The target is an archaeal lipoate--protein ligase.

Target sequence: MLGKSVYKVPDGKLLKISLEFQGEKIISVKITGDFFLYPEEGIEAIEKSLSGKKLDRKLIAGEVSRAVQKNSIELFGISAEGIAEGVLLAGGAAK

Starting binder sequence: SEEIKIKIKLKGKPYYLYFDRDSDLSSLVEVIKEILNYLAKKVGGNRKELLIILSQILANLRDAGFDEEFIEKISEEIQKFIEEIFSQ

Predicted structure:
Amino acid sequence: MLGKSVYKVPDGKLLKISLEFQGEKIISVKITGDFFLYPEEGIEAIEKSLSGKKLDRKLIAGEVSRAVQKNSIELFGISAEGIAEGVLLAGGAAK
Amino acid sequence: SEEIKIKIKLKGKPYYLYFDRDSDLSSLVEVIKEILNYLAKKVGGNRKELLIILSQILANLRDAGFDEEFIEKISEEIQKFIEEIFSQ
């Protein structure tokens, strides 16, 4: 199943999620929007960390936080909680 | 959707800014404020350095096809923000 969300985080920044999933299992996530980060490949590391995980807000936020720590990512403009919300919104919008 | 990736550098460290082609003014302004505040407060960037970085960001947005009125509004908002950072 394919779902998309366009979400403005509380401070007005744009976050877009493209989600592929089956049942409650994430297959892939693409994260775009307005943000900044270091190192350059950090967003892909976050995206990869979500593959195979359950569509659950706490689990998704936890996986993003772990990926950020593991890969020494400095991420601004989007947060682990914002990503989790966007993914859930994309899952709920799937048809 | 088309991503715009901008590389800026301060004190030898690069930062990668991602902007969506479909973004509105408020979203872009808020991300730029956040990176400049971080560079000032945590990295130690001064007013001149932040203005140079702003100029680089605006040049990249212009190259990406944003119109001059949109860019000028971003410039105005961010210059005000830089002055606020260094007026404290």

All structures and binding effects described here were predicted by computation, not measured in a laboratory.

## Step 1: Tyr16Lys and Glu30Ser

In the binder's second strand, Tyr16 made a backbone hydrogen bond with the target's Leu37 and rested against its Pro39 and Glu40. Glu30, in the binder's first helix, lay against the target's Lys13. With both substitutions, predicted affinity was higher than that of the starting design.

Lys16 kept the backbone bond and the Glu40 contact, while Ser30 added a hydrogen bond to the target's Lys13. That bond may have helped, as may a positive charge near Glu40. Both substitutions were carried forward.

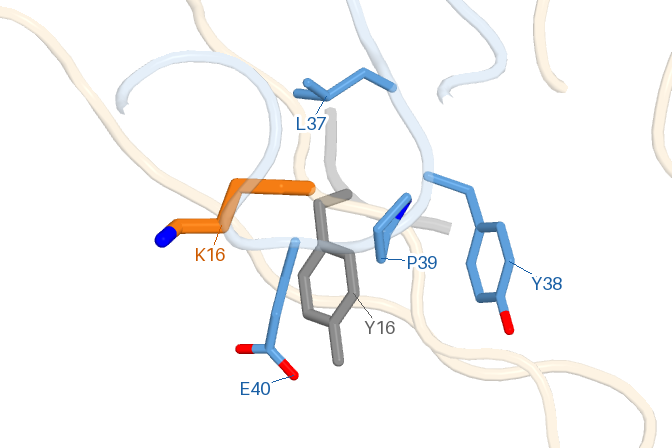
Tyr16Lys beside the target's Leu37 and Glu40, with the old side chain in gray, the new one in orange and target residues in blue. Here and below, any dashes link polar atoms that lie close in one sampled model; the text follows the consensus of the predictions, so the two can differ.

## Step 2: Leu17Tyr and Tyr18Val

In the same strand, Leu17 touched the target's Phe36. Tyr18 paired its backbone with the target's Phe35 and laid its ring against Phe35, Leu37 and Ile43. Computed binding was weaker than for the best design so far.

Tyr17 still met Phe36, but Val18 reached only Phe35, and the binder's Phe19 lost its backbone bond to the target's Gly33. The substitutions may have loosened the pairing of binder and target strands, and were dropped.

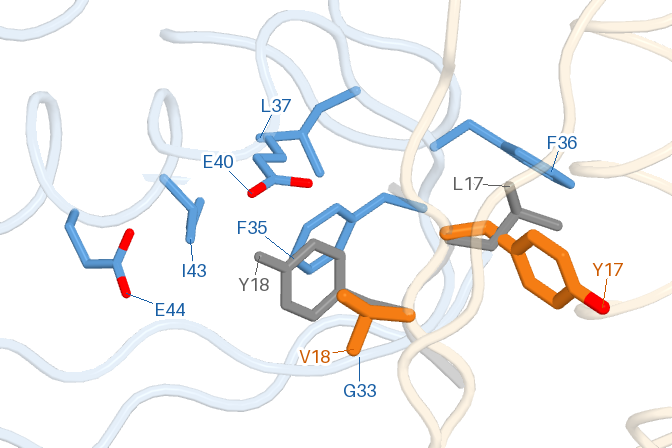
Tyr18Val and Leu17Tyr with the target's Phe35, Phe36, Leu37 and Ile43.

## Step 3: Ser23Met, Ser26Glu, Ser30Trp and Ile35Met

The binder's Ser23 and Ser30 hydrogen-bonded to the target's Asp34 and Lys13, respectively. Ser26 grazed the target's Lys8, and Ile35 leaned on its Phe36. Against the best design so far, this variant ranked far lower for predicted binding.

Met23 and Trp30 replaced hydrogen bonds with simple packing, Glu26 found no steady partner, and Met35 stayed on Phe36. Bulky, largely nonpolar groups probably suited the charged Asp34 and Lys13 less than small hydroxyls did. The set was discarded.

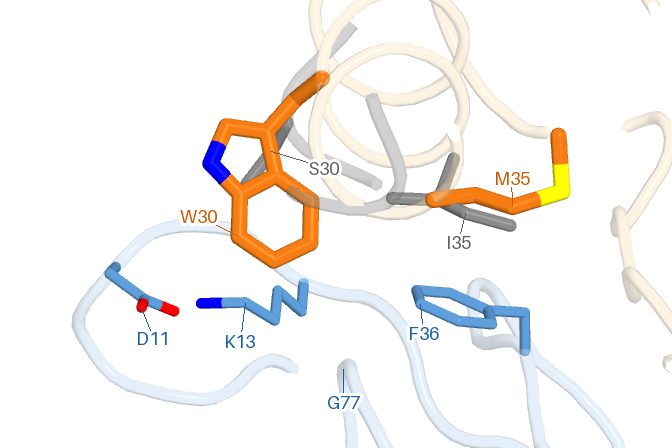
Ser30Trp and Ile35Met near the target's Lys13, Phe36 and Gly77.

## Step 4: Pro14His and Glu34Lys

The binder's Pro14 sat against the target's Tyr38. Its helical Glu34 formed a salt bridge with the target's Lys13, touched Phe36 and lay near the like-charged Asp11. Once substituted, the binder was expected to grip more loosely than the best design so far.

His14 gained a backbone bond with the target's Glu40, but Lys34 put a positive charge beside Lys13. Turning attraction into repulsion plausibly outweighed the new bond. Neither substitution was kept.

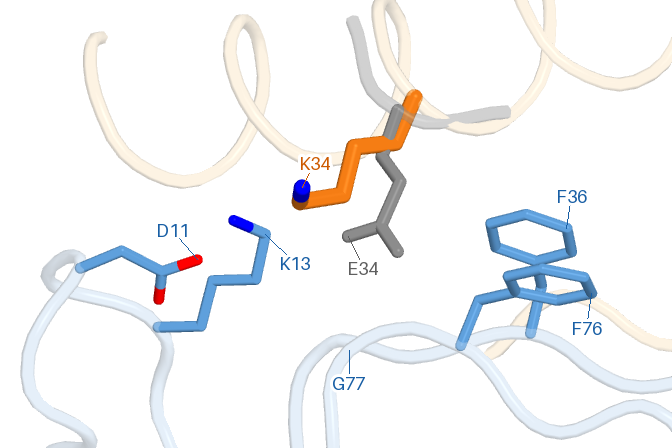
Glu34Lys among the target's Asp11, Lys13 and Phe36.

## Step 5: Glu3Lys, Ser23Ala, Leu28Ile and Val31Ile

The binder's Glu3 formed a salt bridge with the target's Lys30 and touched Thr32. Ser23 hydrogen-bonded to the target's Asp34, which Leu28 only brushed, and Val31 nestled against Lys13, Asp34 and Phe35. Computationally, the variant bound much less favorably than the best design so far.

It could not be placed reliably on the target and was set aside. Charge reversal, a missing hydroxyl or crowding at position 31 could each have contributed.

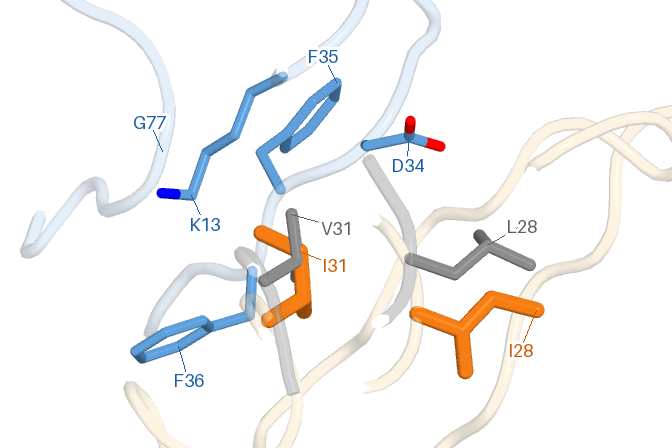
Val31Ile and Leu28Ile by the target's Lys13, Asp34 and Phe35.

## Step 6: Leu17Met and Tyr18Asp

The binder's Leu17 lay on the target's Phe36, and Tyr18 covered its Phe35, Leu37 and Ile43. The prediction suggested far poorer binding than for the best design so far.

No trustworthy complex emerged, and the pair was rejected. Aspartate is the likelier culprit, since it forms strands poorly and would bring a negative charge to a hydrophobic patch near the target's Glu40.

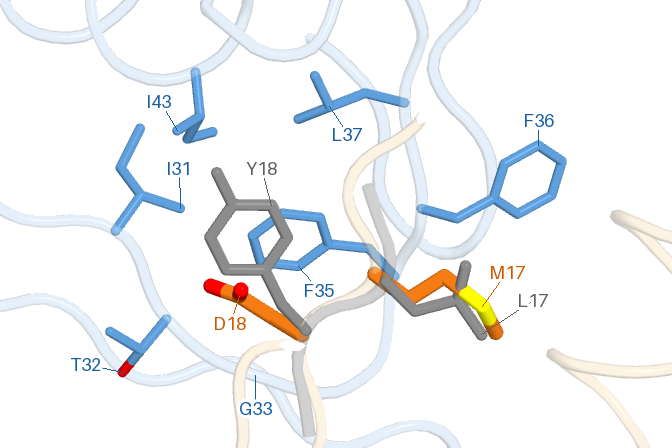
Tyr18Asp and Leu17Met with the target's Phe35, Phe36, Leu37 and Ile43.

## Step 7: Asp22Thr and Asp24Leu

These aspartates in a binder loop formed salt bridges with the target's Lys16 and Lys8, respectively. The variant's predicted affinity seemed about the same as that of the best design so far.

Thr22 only skimmed the target's Leu14 and Lys16, and Leu24 had no lasting contact. Salt bridges exposed to water often add little, although a new backbone bond from the binder's Pro14 to the target's Glu40 may have offset their loss. The aspartates stayed.

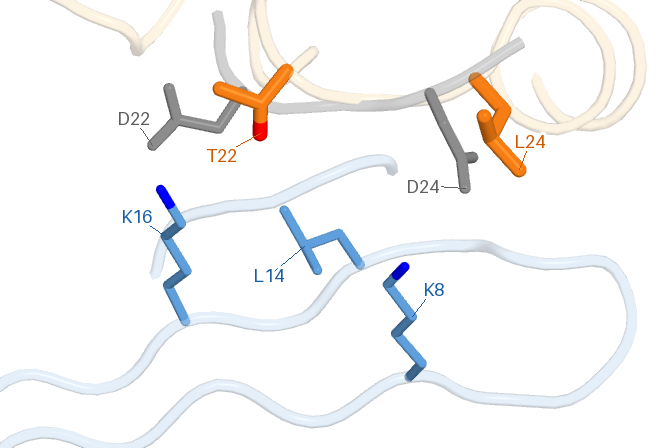
Asp22Thr and Asp24Leu near the target's Lys8, Leu14 and Lys16.

## Step 8: Tyr15Lys and Ser27Met

The binder's Tyr15 rested on the target's Tyr38. Ser27, in the first helix, hydrogen-bonded to the target's Asp34 and to the backbone of its Leu14. Computed binding fell far below that of the best design so far.

The binding arrangement became uncertain, and both substitutions were dropped. Methionine cannot replace a hydroxyl's bonds and may have been too long for this site, while lysine removed an aromatic contact.

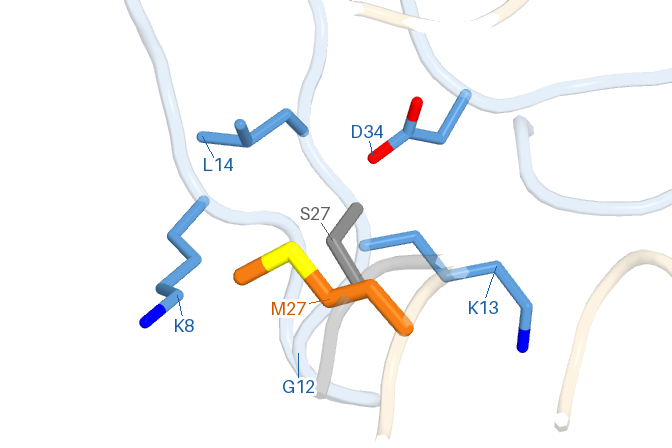
Ser27Met facing the target's Lys13, Leu14 and Asp34.

## Step 9: Lys16Tyr and Ser27Thr

The binder's Lys16 paired its backbone with the target's Leu37 and touched Glu40, while Ser27 bonded to the target's Leu14 and Asp34. Benchmarked against the best design so far, the variant ranked much lower for predicted binding.

There was no dependable model of the complex, and the pair was not kept. The contacts offer no explanation, since one substitution restored a starting residue and the other preserved a hydroxyl.

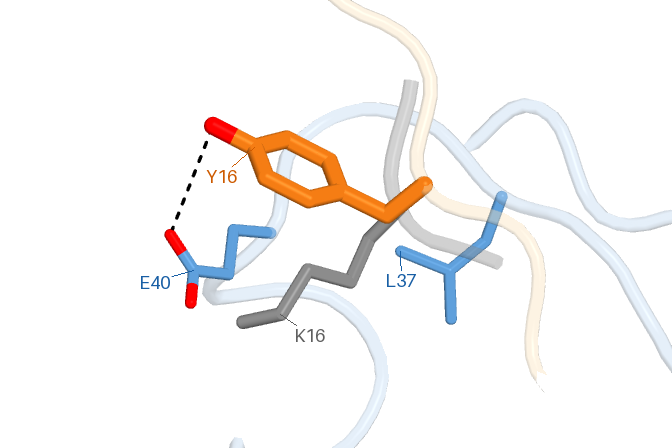
Lys16Tyr next to the target's Leu37 and Glu40.

## Step 10: Ser1Gly, Lys7Leu, Tyr15Arg and Asp22Arg

The binder's Ser1 brushed the target's Lys16, with which Asp22 formed a salt bridge. Lys7 made another with the target's Glu40, and Tyr15 touched its Tyr38. So altered, the binder was expected to hold on far more loosely than the best design so far.

Its position on the target was unresolved, and the set was discarded. Losing an aromatic contact and two salt bridges while placing arginine near the target's Lys16 was probably too much at once.

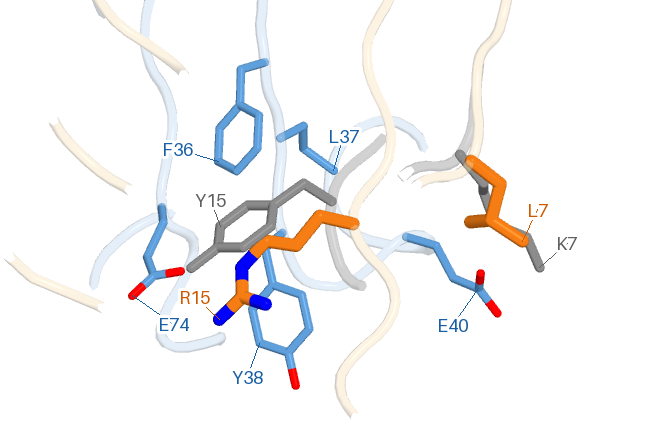
Tyr15Arg and Lys7Leu near the target's Tyr38 and Glu40.

## Step 11: Glu3Lys, Tyr18Arg, Phe19Leu and Ser26Ile

The binder's Glu3 paired with the target's Lys30, and Tyr18 covered its Phe35, Leu37 and Ile43. Phe19 made a backbone bond with the target's Gly33 and touched Asp34, while Ser26 grazed Lys8. In the computation, this variant compared very unfavorably with the best design so far.

Arg18 gained a salt bridge with the target's Glu44, but Lys3 lost the one with Lys30, Leu19 lost the backbone bond, and Ile26 found no partner. The new charge pair apparently could not make up for weaker strand pairing. None was retained.

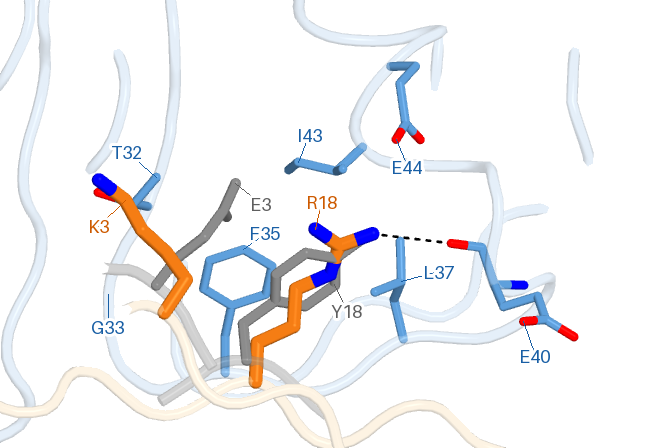
Tyr18Arg and Glu3Lys with the target's Thr32, Phe35, Ile43 and Glu44.

## Step 12: Tyr15Asp and Ser27Asp

The binder's Tyr15 met the target's Tyr38, and Ser27 hydrogen-bonded to its Leu14 and Asp34. Modelling suggested much poorer binding than for the best design so far.

No convincing complex formed, and the pair was dropped. Asp27 would probably repel the target's Asp34, and position 15 had again lost its ring.

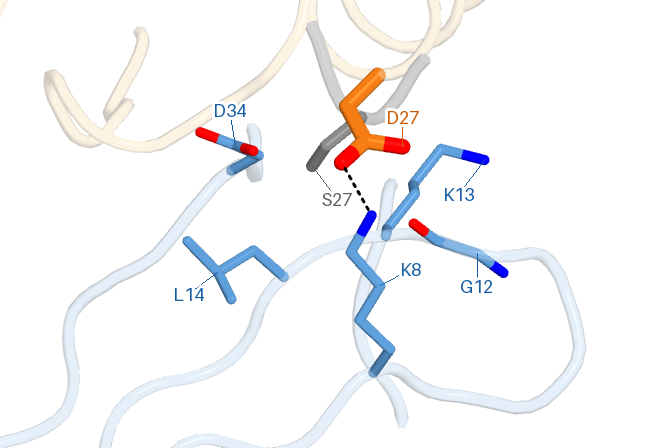
Ser27Asp beside the target's Lys13, Leu14 and Asp34.

## Step 13: Tyr18His and Ser87Ala

The binder's Tyr18 lay across the target's Phe35, Leu37 and Ile43, whereas Ser87, near the binder's end, made no steady contact. Predicted affinity appeared higher than for the best design so far.

His18 kept the backbone bond and packing with Phe35 but gave up the other two contacts, and Ala87 stayed clear of the target. Elsewhere, the binder's Lys13 regained a salt bridge with the target's Glu74, and its Tyr38 reached the target's Phe36. A smaller ring may have let the binder settle differently, though the two substitutions were not tested separately. Both were carried forward.

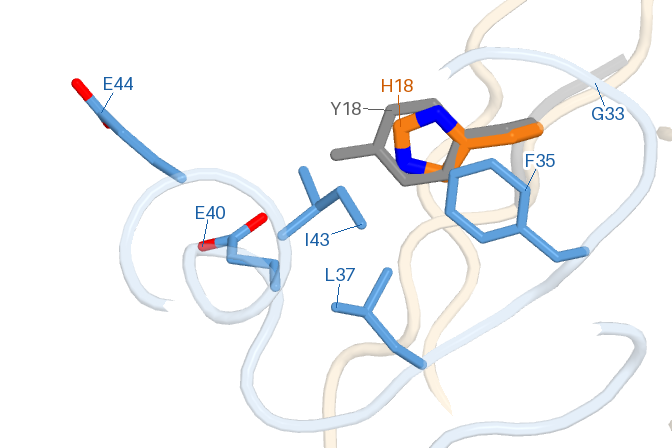
Tyr18His with the target's Phe35, Leu37, Glu40 and Ile43.

## Step 14: Lys16Tyr and Ile35Met

The binder's Lys16 touched the target's Leu37 and Glu40, with a backbone bond to the former, and Ile35 contacted its Phe36. Computed binding was tighter than for the best design so far.

Tyr16 kept only the Glu40 contact, and Met35 remained on Phe36. The binder's Tyr15 now also reached Phe36, His18 hydrogen-bonded to the target's Glu40, and Lys5 replaced Lys7 as that glutamate's salt-bridge partner. These gains apparently outweighed the losses, which included Glu3's bridge to the target's Lys30. Both substitutions were kept, although each had earlier belonged to an unfavorable set.

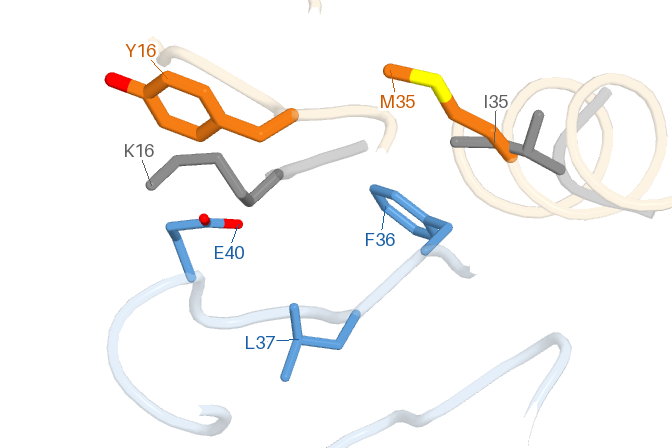
Lys16Tyr and Ile35Met against the target's Phe36, Leu37 and Glu40.

## Step 15: Glu3Ala and Tyr38Phe

The binder's Glu3 now touched only the target's Thr32. The binder's Tyr38 sat among the target's Phe36, Tyr38, Glu74 and Phe76. For predicted binding, the variant ranked about level with the best design so far.

Both new residues preserved those contacts, suggesting that the charge at position 3 and the hydroxyl at position 38 were dispensable here. The variant was not adopted.

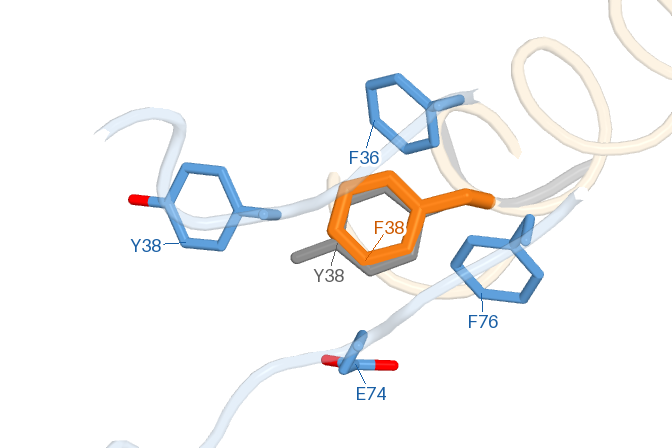
Tyr38Phe amid the target's Phe36, Tyr38, Glu74 and Phe76.

## Step 16: Phe19Leu, Ser27Thr, Tyr38Phe and Val43Phe

The binder's Phe19 bonded through its backbone to the target's Gly33 and touched Asp34, to which Ser27 hydrogen-bonded. The binder's Tyr38 lay in the target's aromatic patch, and Val43 had no steady partner. With these substitutions, the binder was expected to grip more tightly than the best design so far.

Leu19 kept the backbone bond, and Phe38 held the same contacts. Thr27 hydrogen-bonded to the backbone of the target's Gly12 and pressed against Lys13 and Asp34, while Phe43 reached the target's Tyr38. This added packing plausibly explained the gain, and all four were carried forward. Thr27 and Tyr16, unfavorable together in step 9, evidently depended on their surroundings.

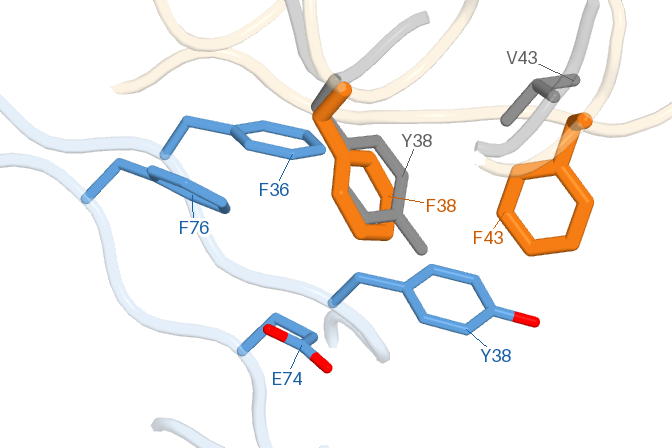
Tyr38Phe and Val43Phe by the target's Phe36, Tyr38 and Phe76.

## Step 17: Glu3Pro, Leu19Val, Ser30Pro and Phe43Trp

The binder's Glu3 touched the target's Thr32, Leu19 bonded to its Gly33, Ser30 to its Lys13, and Phe43 lay on its Tyr38. Computationally, the variant bound far less favorably than the best design so far.

Both hydrogen bonds disappeared, Pro3 barely reached Thr32, and Trp43 left the target's Tyr38. Proline lacks a backbone NH, so it may also have distorted the binder's first strand and helix. The set was rejected.

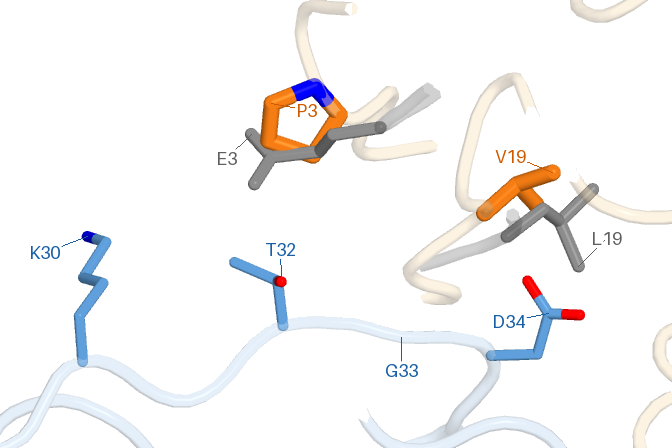
Leu19Val and Glu3Pro near the target's Thr32, Gly33 and Asp34.

## Step 18: Leu17Tyr, Asp20Glu, Ser23Arg and Glu34Ile

The binder's Leu17 skimmed the target's Phe35 and Phe36. Asp20 fitted against the target's Leu14, Lys16 and Gly33, forming a salt bridge with Lys16 and a backbone bond to Asp34. Ser23 also bonded to Asp34, and Glu34 paired with the target's Lys13 and touched Phe76. The prediction pointed to far poorer binding than for the best design so far.

The complex could not be modelled with confidence, and the set was dropped. Longer side chains at positions 20 and 23 may have disrupted a close polar fit, while Ile34 could not form a salt bridge.

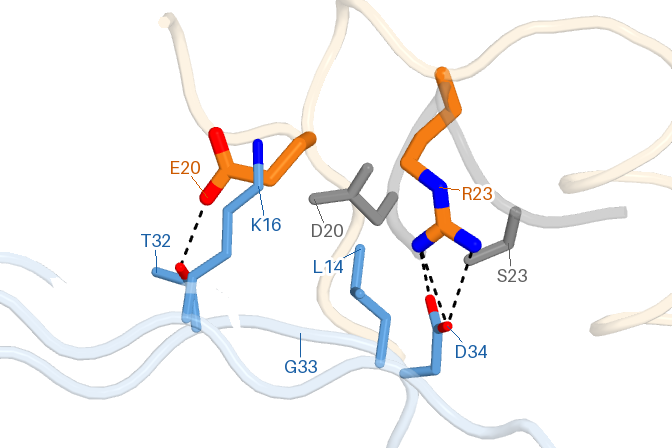
Asp20Glu and Ser23Arg with the target's Leu14, Lys16, Gly33 and Asp34.

## What the predictions favor

The best design overall came from step 16. It had a confidently modelled interface and far better predicted binding than the start. It carried Tyr18His, Phe19Leu, Ser27Thr, Glu30Ser, Ile35Met, Tyr38Phe, Val43Phe and Ser87Ala, with position 16 back at tyrosine.

Final binder sequence: SEEIKIKIKLKGKPYYLHLDRDSDLSTLVSVIKEMLNFLAKKFGGNRKELLIILSQILANLRDAGFDEEFIEKISEEIQKFIEEIFAQ

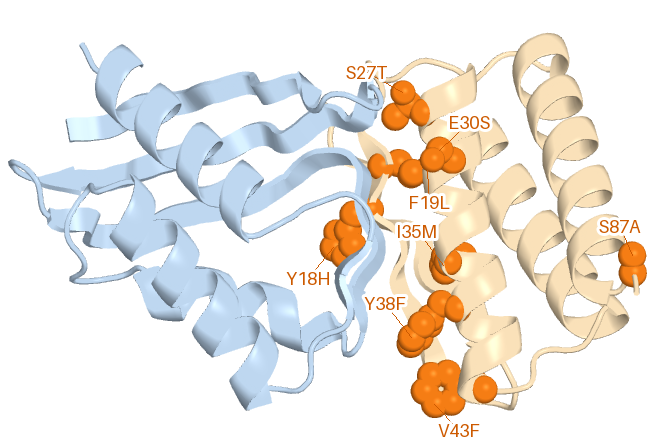
The whole final complex, with the target in pale blue, the binder in pale orange and side chains that differ from the start as orange spheres.

Because substitutions always came in groups, individual preferences remain inferences. The predictions favor a binder strand that pairs with the target's Gly33 and Phe35 through positions 19 and 18. A ring suited position 18, and histidine there could also hydrogen-bond to the target's Glu40, alongside a salt bridge from the binder's Lys5.

The target's aromatic patch of Phe36, Tyr38 and Phe76 was best served by rings at binder positions 15, 38 and 43, with methionine at 35. Its polar patch around Lys13, Lys16 and Asp34 favored acids at binder positions 20 and 34, small hydroxyl side chains at 23, 27 and 30, and a compact valine at 31. Charges at binder positions 22 and 24, and at 3 in the later designs, seemed to matter less.

The predictions argue against charged residues at binder positions 15 and 18, bulky replacements for the small hydroxyl residues, and proline within the binder's strands or first helix where none stood before. They also disfavor like charges facing the target's Lys13 or Asp34.